The target is a UVR domain-containing protein from Planococcus.

Target sequence: MKQSNFRPQDQRAAEKEHWRIEGSLNAIEELLEVGEYEVAARRAEEILRSTKEIERLAKAKKEWDGLGRLLEDLKKTGIHFERMTRHDGIW

Starting minibinder: MSESVEESIIEELQEALEELKKDLKGFEESDTDEEDWEEIAKYIKKIKRAAELLAKRLKEEKEKIEKE

The two are predicted to dock like this:
Amino acid sequence: MKQSNFRPQDQRAAEKEHWRIEGSLNAIEELLEVGEYEVAARRAEEILRSTKEIERLAKAKKEWDGLGRLLEDLKKTGIHFERMTRHDGIW
Amino acid sequence: MSESVEESIIEELQEALEELKKDLKGFEESDTDEEDWEEIAKYIKKIKRAAELLAKRLKEEKEKIEKE
Repeated sequence: MKQSNFRPQDQRAAEKEHWRIEGSLNAIEELLEVGEYEVAARRAEEILRSTKEIERLAKAKKEWDGLGRLLEDLKKTGIHFERMTRHDGIW
Repeated sequence: MSESVEESIIEELQEALEELKKDLKGFEESDTDEEDWEEIAKYIKKIKRAAELLAKRLKEEKEKIEKE
């Protein structure tokens, strides 16, 4: 799992849920082979919950990055203003 | 016949599992966002529904055998 897809504080949780999904998919595969379809369906529901948690964490990263872009845009406006005030003749 | 329908459902389920595993492996080195995980959830819901259908059909077959 690519860590930069999540906020630093969320990376460990996202990794844990991703591991759960991988393990449970392998379990579902085995359950289907032995005809335990009801158990497989319950495992799929568990995976769905883990997937929705990762989705929530990914959305939080997207919102975090959006805030970061906004702050950078405001900083560029201030940077341009500061460069105008530094016209003191060093040029 | 129930074998043909059940075999078709199992094949679709196995294909969905393989595609899901492939997508998850690709996510290890890709930029992803919440929309990518929404798509994963759609596959998982499909897998769940298929497994529930198979379980229901198996239960119905067992009930028929018990009545015979």

All structures here are computed, and each effect on binding is a prediction drawn from a model's assessment of the interface, not a measurement.

The first trial makes the binder mutations E52→H and L54→Y, which are predicted to be severely damaging. In the starting design, binder L54 rests against target Y37, while binder E52 only grazes target A41. The variant cannot be placed reliably on the target. Tyrosine may be too bulky at position 54, but there are no new contacts to confirm this.

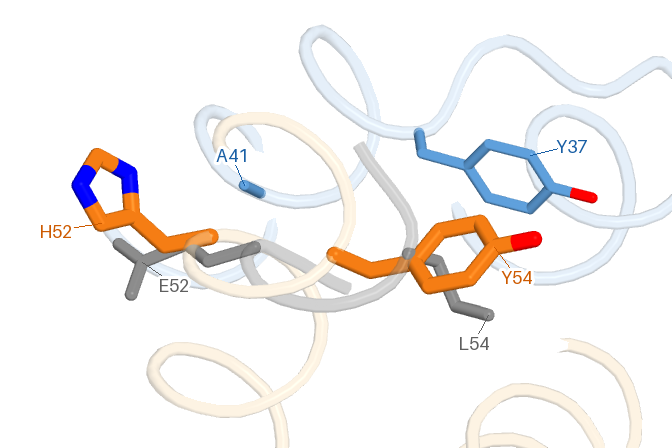
Binder mutations L54→Y and E52→H are shown with target Y37 and A41, with old side chains gray, new ones orange and target residues blue. Throughout, dashed lines are the polar contacts of just the one model drawn; the text follows the consensus of the predictions, so the two can differ.

With L17→A and L54→N, the binder ranks lower than the starting design, which remains the current lead. In the first helix, binder L17 packs against target I28, whereas alanine meets target E29 instead. Asparagine at 54 still lies against target Y37. Shortening one leucine and making the other polar probably buries less hydrophobic surface, though the two effects cannot be separated.

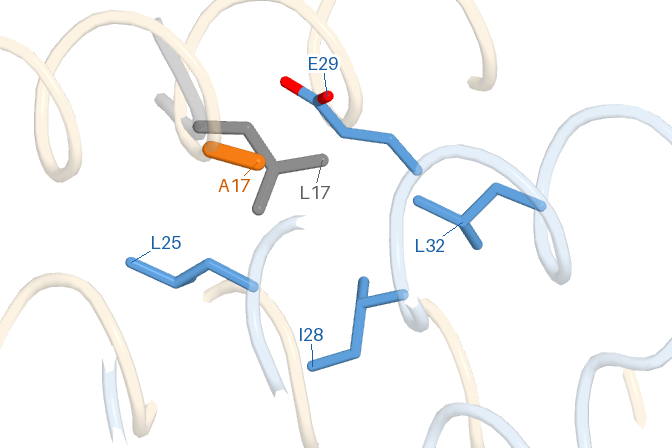
Binder L17→A is shown with target L25, I28, E29 and L32.

Pairing L17→K with A41→M is predicted to be damaging. The lysine gives up target I28, lies along target L25 and forms a salt bridge with target E29, while binder K21 loses its own bridge to that glutamate. The methionine adds packing against target T51 and K52. A plausible reading is that one salt bridge merely replaces another, at the price of a hydrophobic contact.

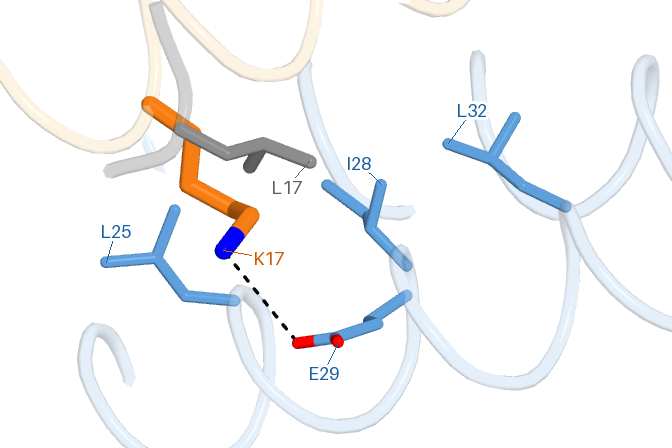
Target L25, I28, E29 and L32 are drawn around binder L17→K.

The loop mutations S30→Y and T32→E are predicted to be tolerated, ranking about level with the current lead. Both original residues hydrogen-bond to target N5. The tyrosine only brushes the target, but the glutamate packs against target N5 and F6 and hydrogen-bonds to target H18. Gains and losses seem to cancel, and neither mutation is kept.

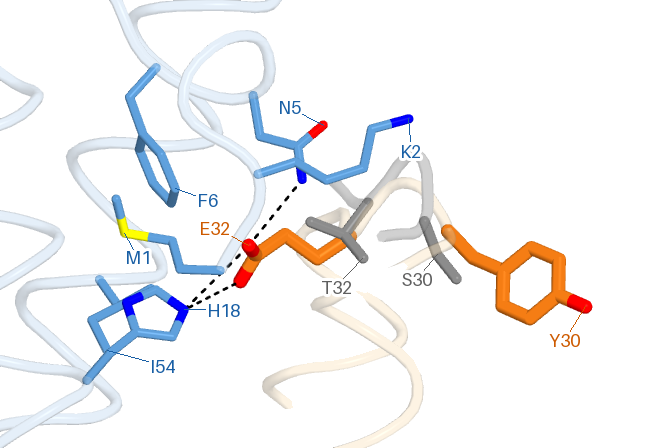
Binder T32→E and S30→Y appear with target residues including K2, N5, F6 and H18.

A trial of E29→W and I44→Y ranks far lower. Binder E29 scarcely reaches target K2, but binder I44, in the second helix, nestles among target A44, I47, L48 and T51. The variant has no dependable bound arrangement. The likelier cause is that a site suited to a compact, branched side chain cannot accommodate tyrosine, although the tryptophan may contribute.

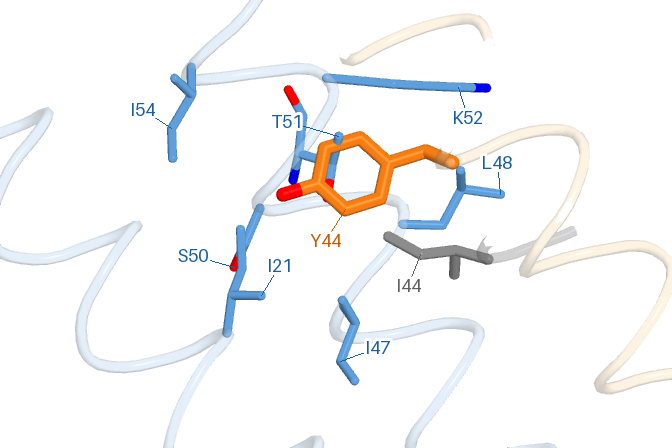
Binder I44→Y, laid onto the earlier design's pose, is shown with target residues including I47, L48 and T51.

Together, E28→L and A41→H are predicted to be damaging. The local changes look favorable: leucine removes a negative charge near target E22, keeps the backbone hydrogen bond to target K2 and packs against target H18 and I54. Histidine contacts target L48 and K52 and hydrogen-bonds to target E55. However, binder T32 trades its hydrogen bonds with target N5 for one with target K62, so a disturbed loop may outweigh the gains.

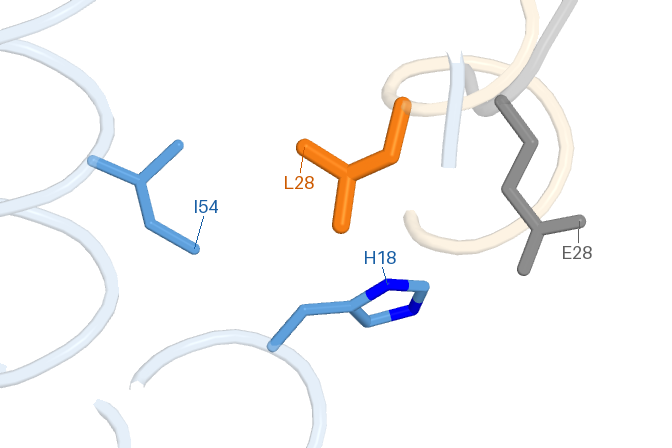
Binder E28→L is shown with target H18 and I54, with the old binder laid onto the new pose.

The combination of D31→E and L58→K is predicted to be advantageous and becomes the current lead. Like the leucine before it, binder K58 packs against target Y37, and it adds a hydrogen bond to the backbone of target G35. Lysine suits such a site because its hydrocarbon stem can lie on a ring while its amino group reaches a carbonyl. Binder position 31 loses its salt bridge to target K2, and binder W37 gains contact with target T51. The lysine offers the readier explanation, but it is not tested alone.

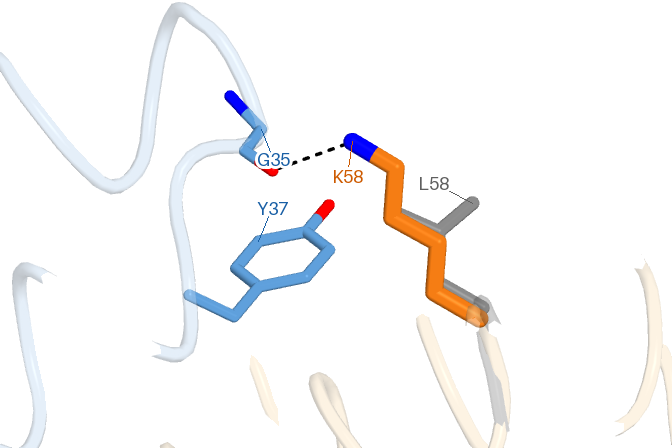
Binder L58→K is shown beside target G35 and Y37.

Adding Q14→A and E34→K makes the design rank far below the current lead. Binder Q14 has only glancing contacts to lose. Binder E34, near the start of the second helix, packs against target K59 and forms a salt bridge with target K62, and lysine keeps neither interaction. Reversing the charge beside these target lysines probably accounts for much of the drop.

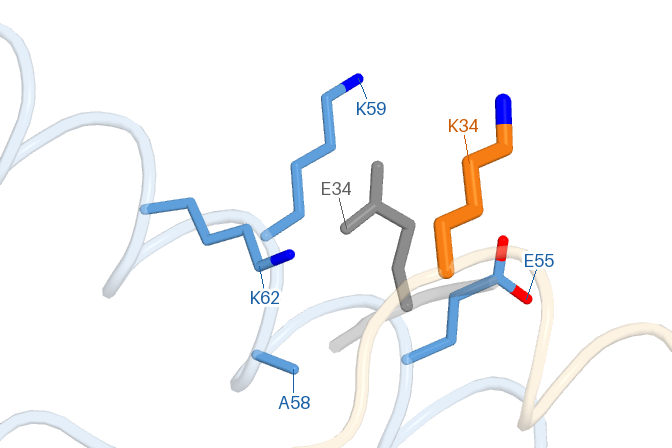
Binder E34→K appears with target E55, A58, K59 and K62.

Introducing E34→N with the reversion K58→L is predicted to be damaging. Asparagine packs against target E55 and K59 but has no charge to pair with target K62. Leucine stays on target Y37 but cannot make lysine's hydrogen bond to target G35. Each mutation thus keeps some packing while removing a polar interaction, and either could explain the result.

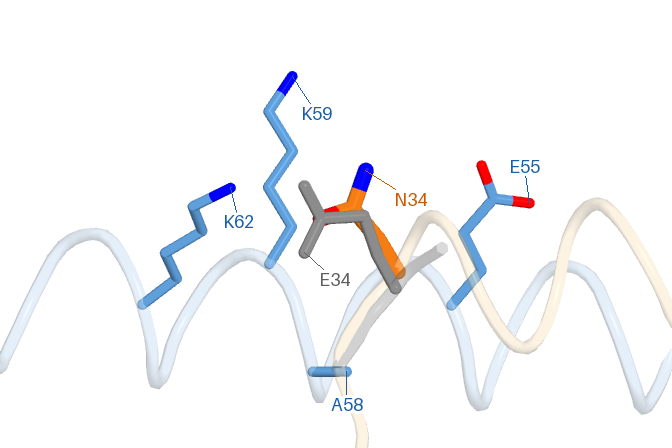
Target E55, A58, K59 and K62 are drawn around binder E34→N.

The variant carrying L20→Y and E34→R ranks far lower. Binder L20 contacts target L25, and tyrosine extends that packing to target I21 and I47, with a hydrogen bond to target T51. Arginine, meanwhile, loses the salt bridge and sets a positive charge near target K59. Repulsion is a likely cause, and the larger ring may also unsettle its neighbors, since binder L17, T32 and W37 all lose some contact.

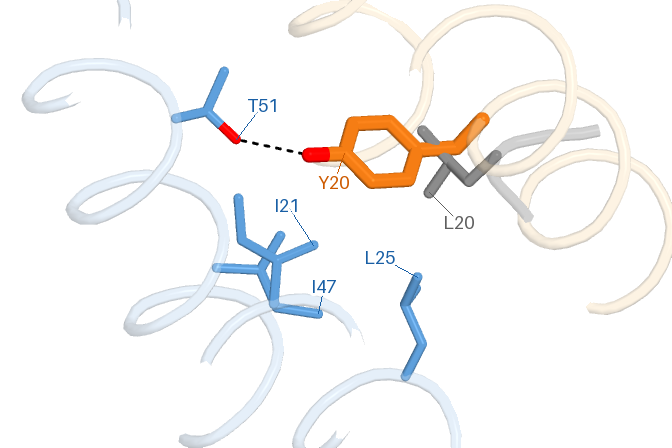
Binder L20→Y is shown with target I21, L25, I47 and T51.

For E28→Y with E34→H, the predicted effect is damaging. Tyrosine removes the like-charge pairing with target E22, packs against target M1 and H18, and makes a backbone hydrogen bond with target K2. Histidine touches target E55, A58, K59 and K62 but forms no salt bridge. Broader packing apparently fails to replace the charge pair, although a cost at binder position 28 is also possible.

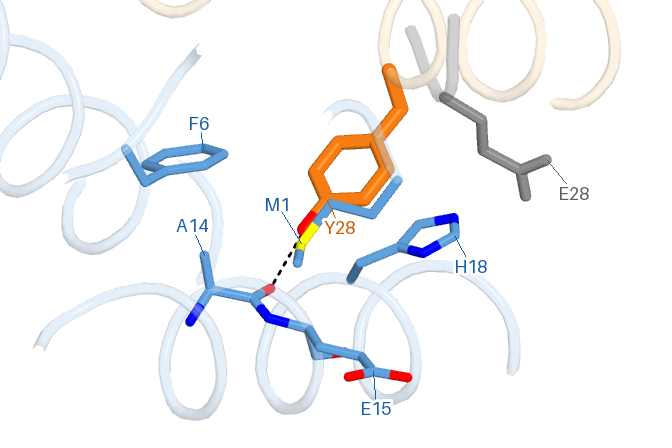
Binder E28→Y appears with target residues including M1, F6 and H18, with the old binder laid onto the new pose.

Combining W37→L and L54→Y is predicted to be severely damaging. In the current lead, binder W37 spans target M1, H18, T51, I54 and E55, a surface that leucine is unlikely to cover. No trustworthy complex emerges for the variant. The same is true of the earlier design containing L54→Y, so either mutation could be responsible.

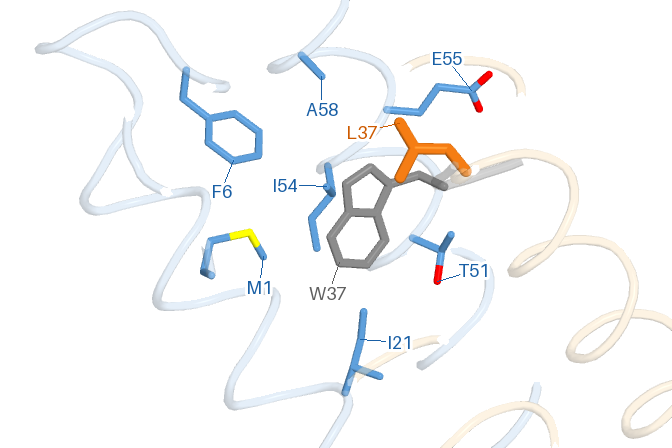
Binder W37→L is shown with target residues including M1, T51, I54 and E55.

When L17→A is paired with E52→S, the design ranks lower. Alanine loses leucine's packing against target I28 and E29 and only skims target L25. Serine, like the glutamate it replaces, hardly engages target A41. Elsewhere, binder F27 gains contacts near the target's N terminus, while binder T32 and W37 lose some. As in the earlier trials at position 17, the result suggests that reaching target I28 matters.

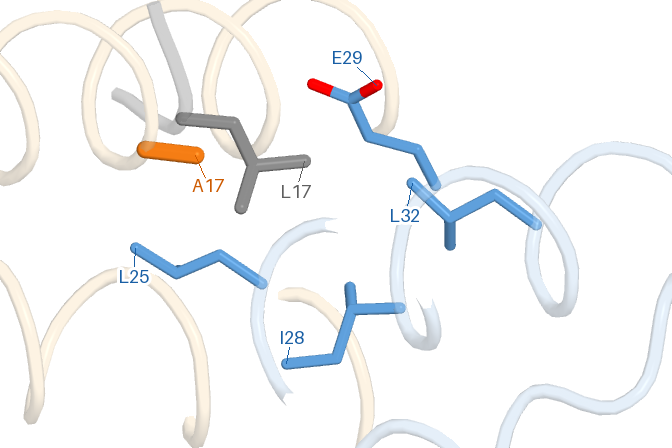
Binder L17→A appears among target L25, I28, E29 and L32.

The mutations L20→W and A55→I are predicted to be highly damaging. Both enlarge side chains already in contact: binder L20 lies against target L25, and binder A55 against target Y37 and E38. The variant's placement is too uncertain to read contacts from, so crowding at one or both sites remains an inference.

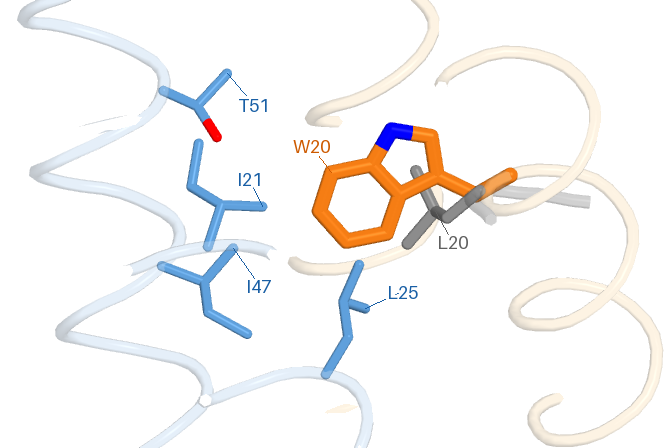
Target I21, L25, I47 and T51 are drawn around binder L20→W.

With A51→L and K64→A, the design ranks higher, and both mutations pass into the current lead. Leucine packs against target A40 and A41, just as alanine does, while binder I44 loses contact with target A44. Binder position 64 has no lasting target contact before or after. The contacts alone do not explain the gain. Leucine may fill more space over the small target alanines, and alanine at 64 may favor the binder's helix.

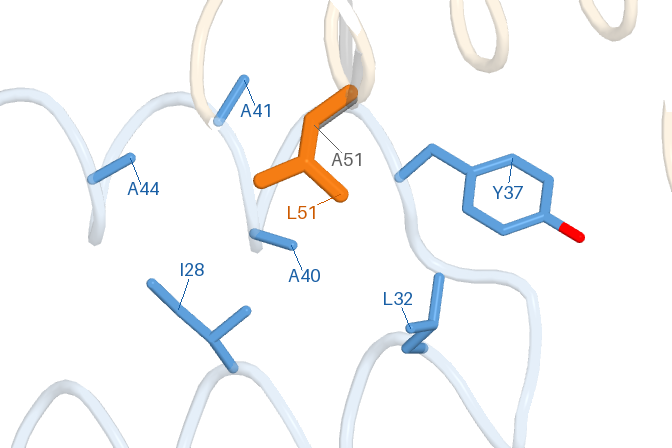
Binder A51→L is shown with target residues including Y37, A40, A41 and A44.

A trial of W37→I and K48→I is predicted to be severely damaging. Binder W37 covers target H18, I54 and E55, of which isoleucine retains only E55. At binder position 48, isoleucine preserves packing against target A44 and E45 but forfeits the salt bridge to the latter. The smaller contact surface and the missing charge pair probably both contribute.

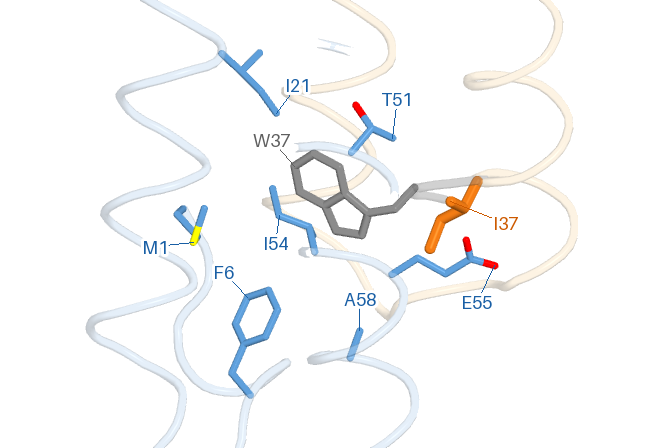
Binder W37→I appears with target residues including T51, I54, E55 and A58.

The pair W37→L and E52→F ranks far below the current lead. Leucine still touches target I54 and E55 but no longer reaches target H18. Phenylalanine, like the original glutamate, makes only marginal contact with target A41. Because position 52 is so peripheral, losing the broad indole ring is the likelier cause, and new contacts from binder F27 and E28 do not appear to compensate.

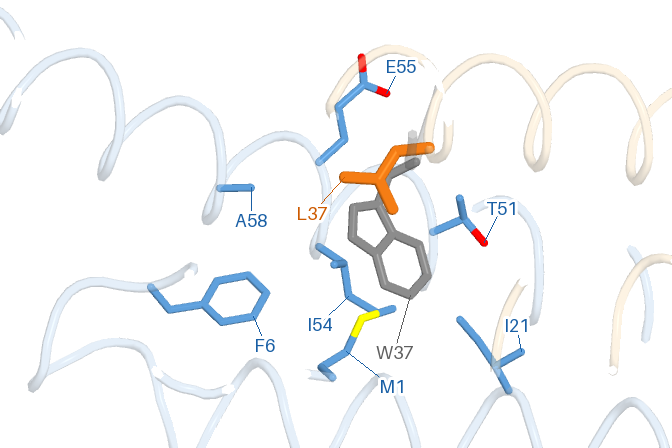
Target residues including M1, F6, I54 and E55 are drawn around binder W37→L.

The best design overall carries D31→E, A51→L, L58→K and K64→A. It ranks far higher than the starting design, and its interface is predicted with confidence.

Final sequence: MSESVEESIIEELQEALEELKKDLKGFEESETDEEDWEEIAKYIKKIKRALELLAKRKKEEKEAIEKE

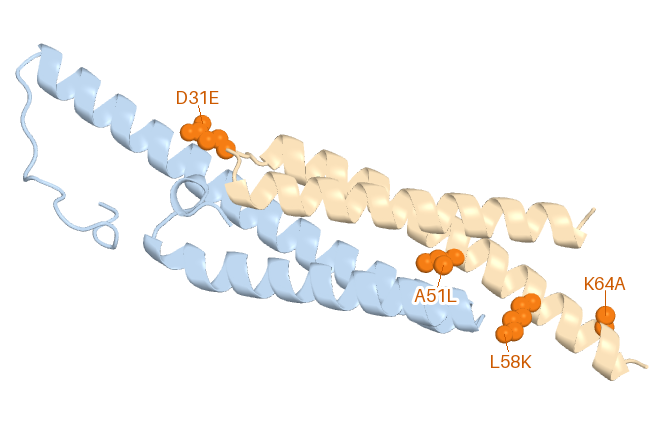
The whole final complex is shown with the target in pale blue, the binder in pale orange and side chains that differ from the start as orange spheres.

Since every mutation is tested with a partner, the preferences at single positions are inferences. The predictions favor a binder that covers this target's hydrophobic surface mainly with aliphatic side chains. On the first helix, binder I10, L13, L17 and L20 run along target L32, I28 and L25. On the second, binder I40 and I44 meet target T51, I47 and L48, binder L51 covers target A40 and A41, and binder L54 and A55 rest on target Y37. A large aromatic is favored at binder position 37, where tryptophan spans target H18, I54 and E55.

Around this core, the predictions favor matched polar groups: binder K21 opposite target E29, binder K48 opposite target E45, and binder K58 reaching the backbone of target G35. Glutamate is preferred at binder position 34, near target K59 and K62, although its salt bridge is absent from the final model. Designs with neutral replacements there rank lower, and those with lysine or arginine far lower. The binder loop at positions 30 to 32 accepts some variation.

The changes to avoid, by these predictions, are shrinking binder W37, making binder L17 small or charged, placing a positive charge at binder position 34, and putting bulky aromatics at binder positions 20, 44 or 54.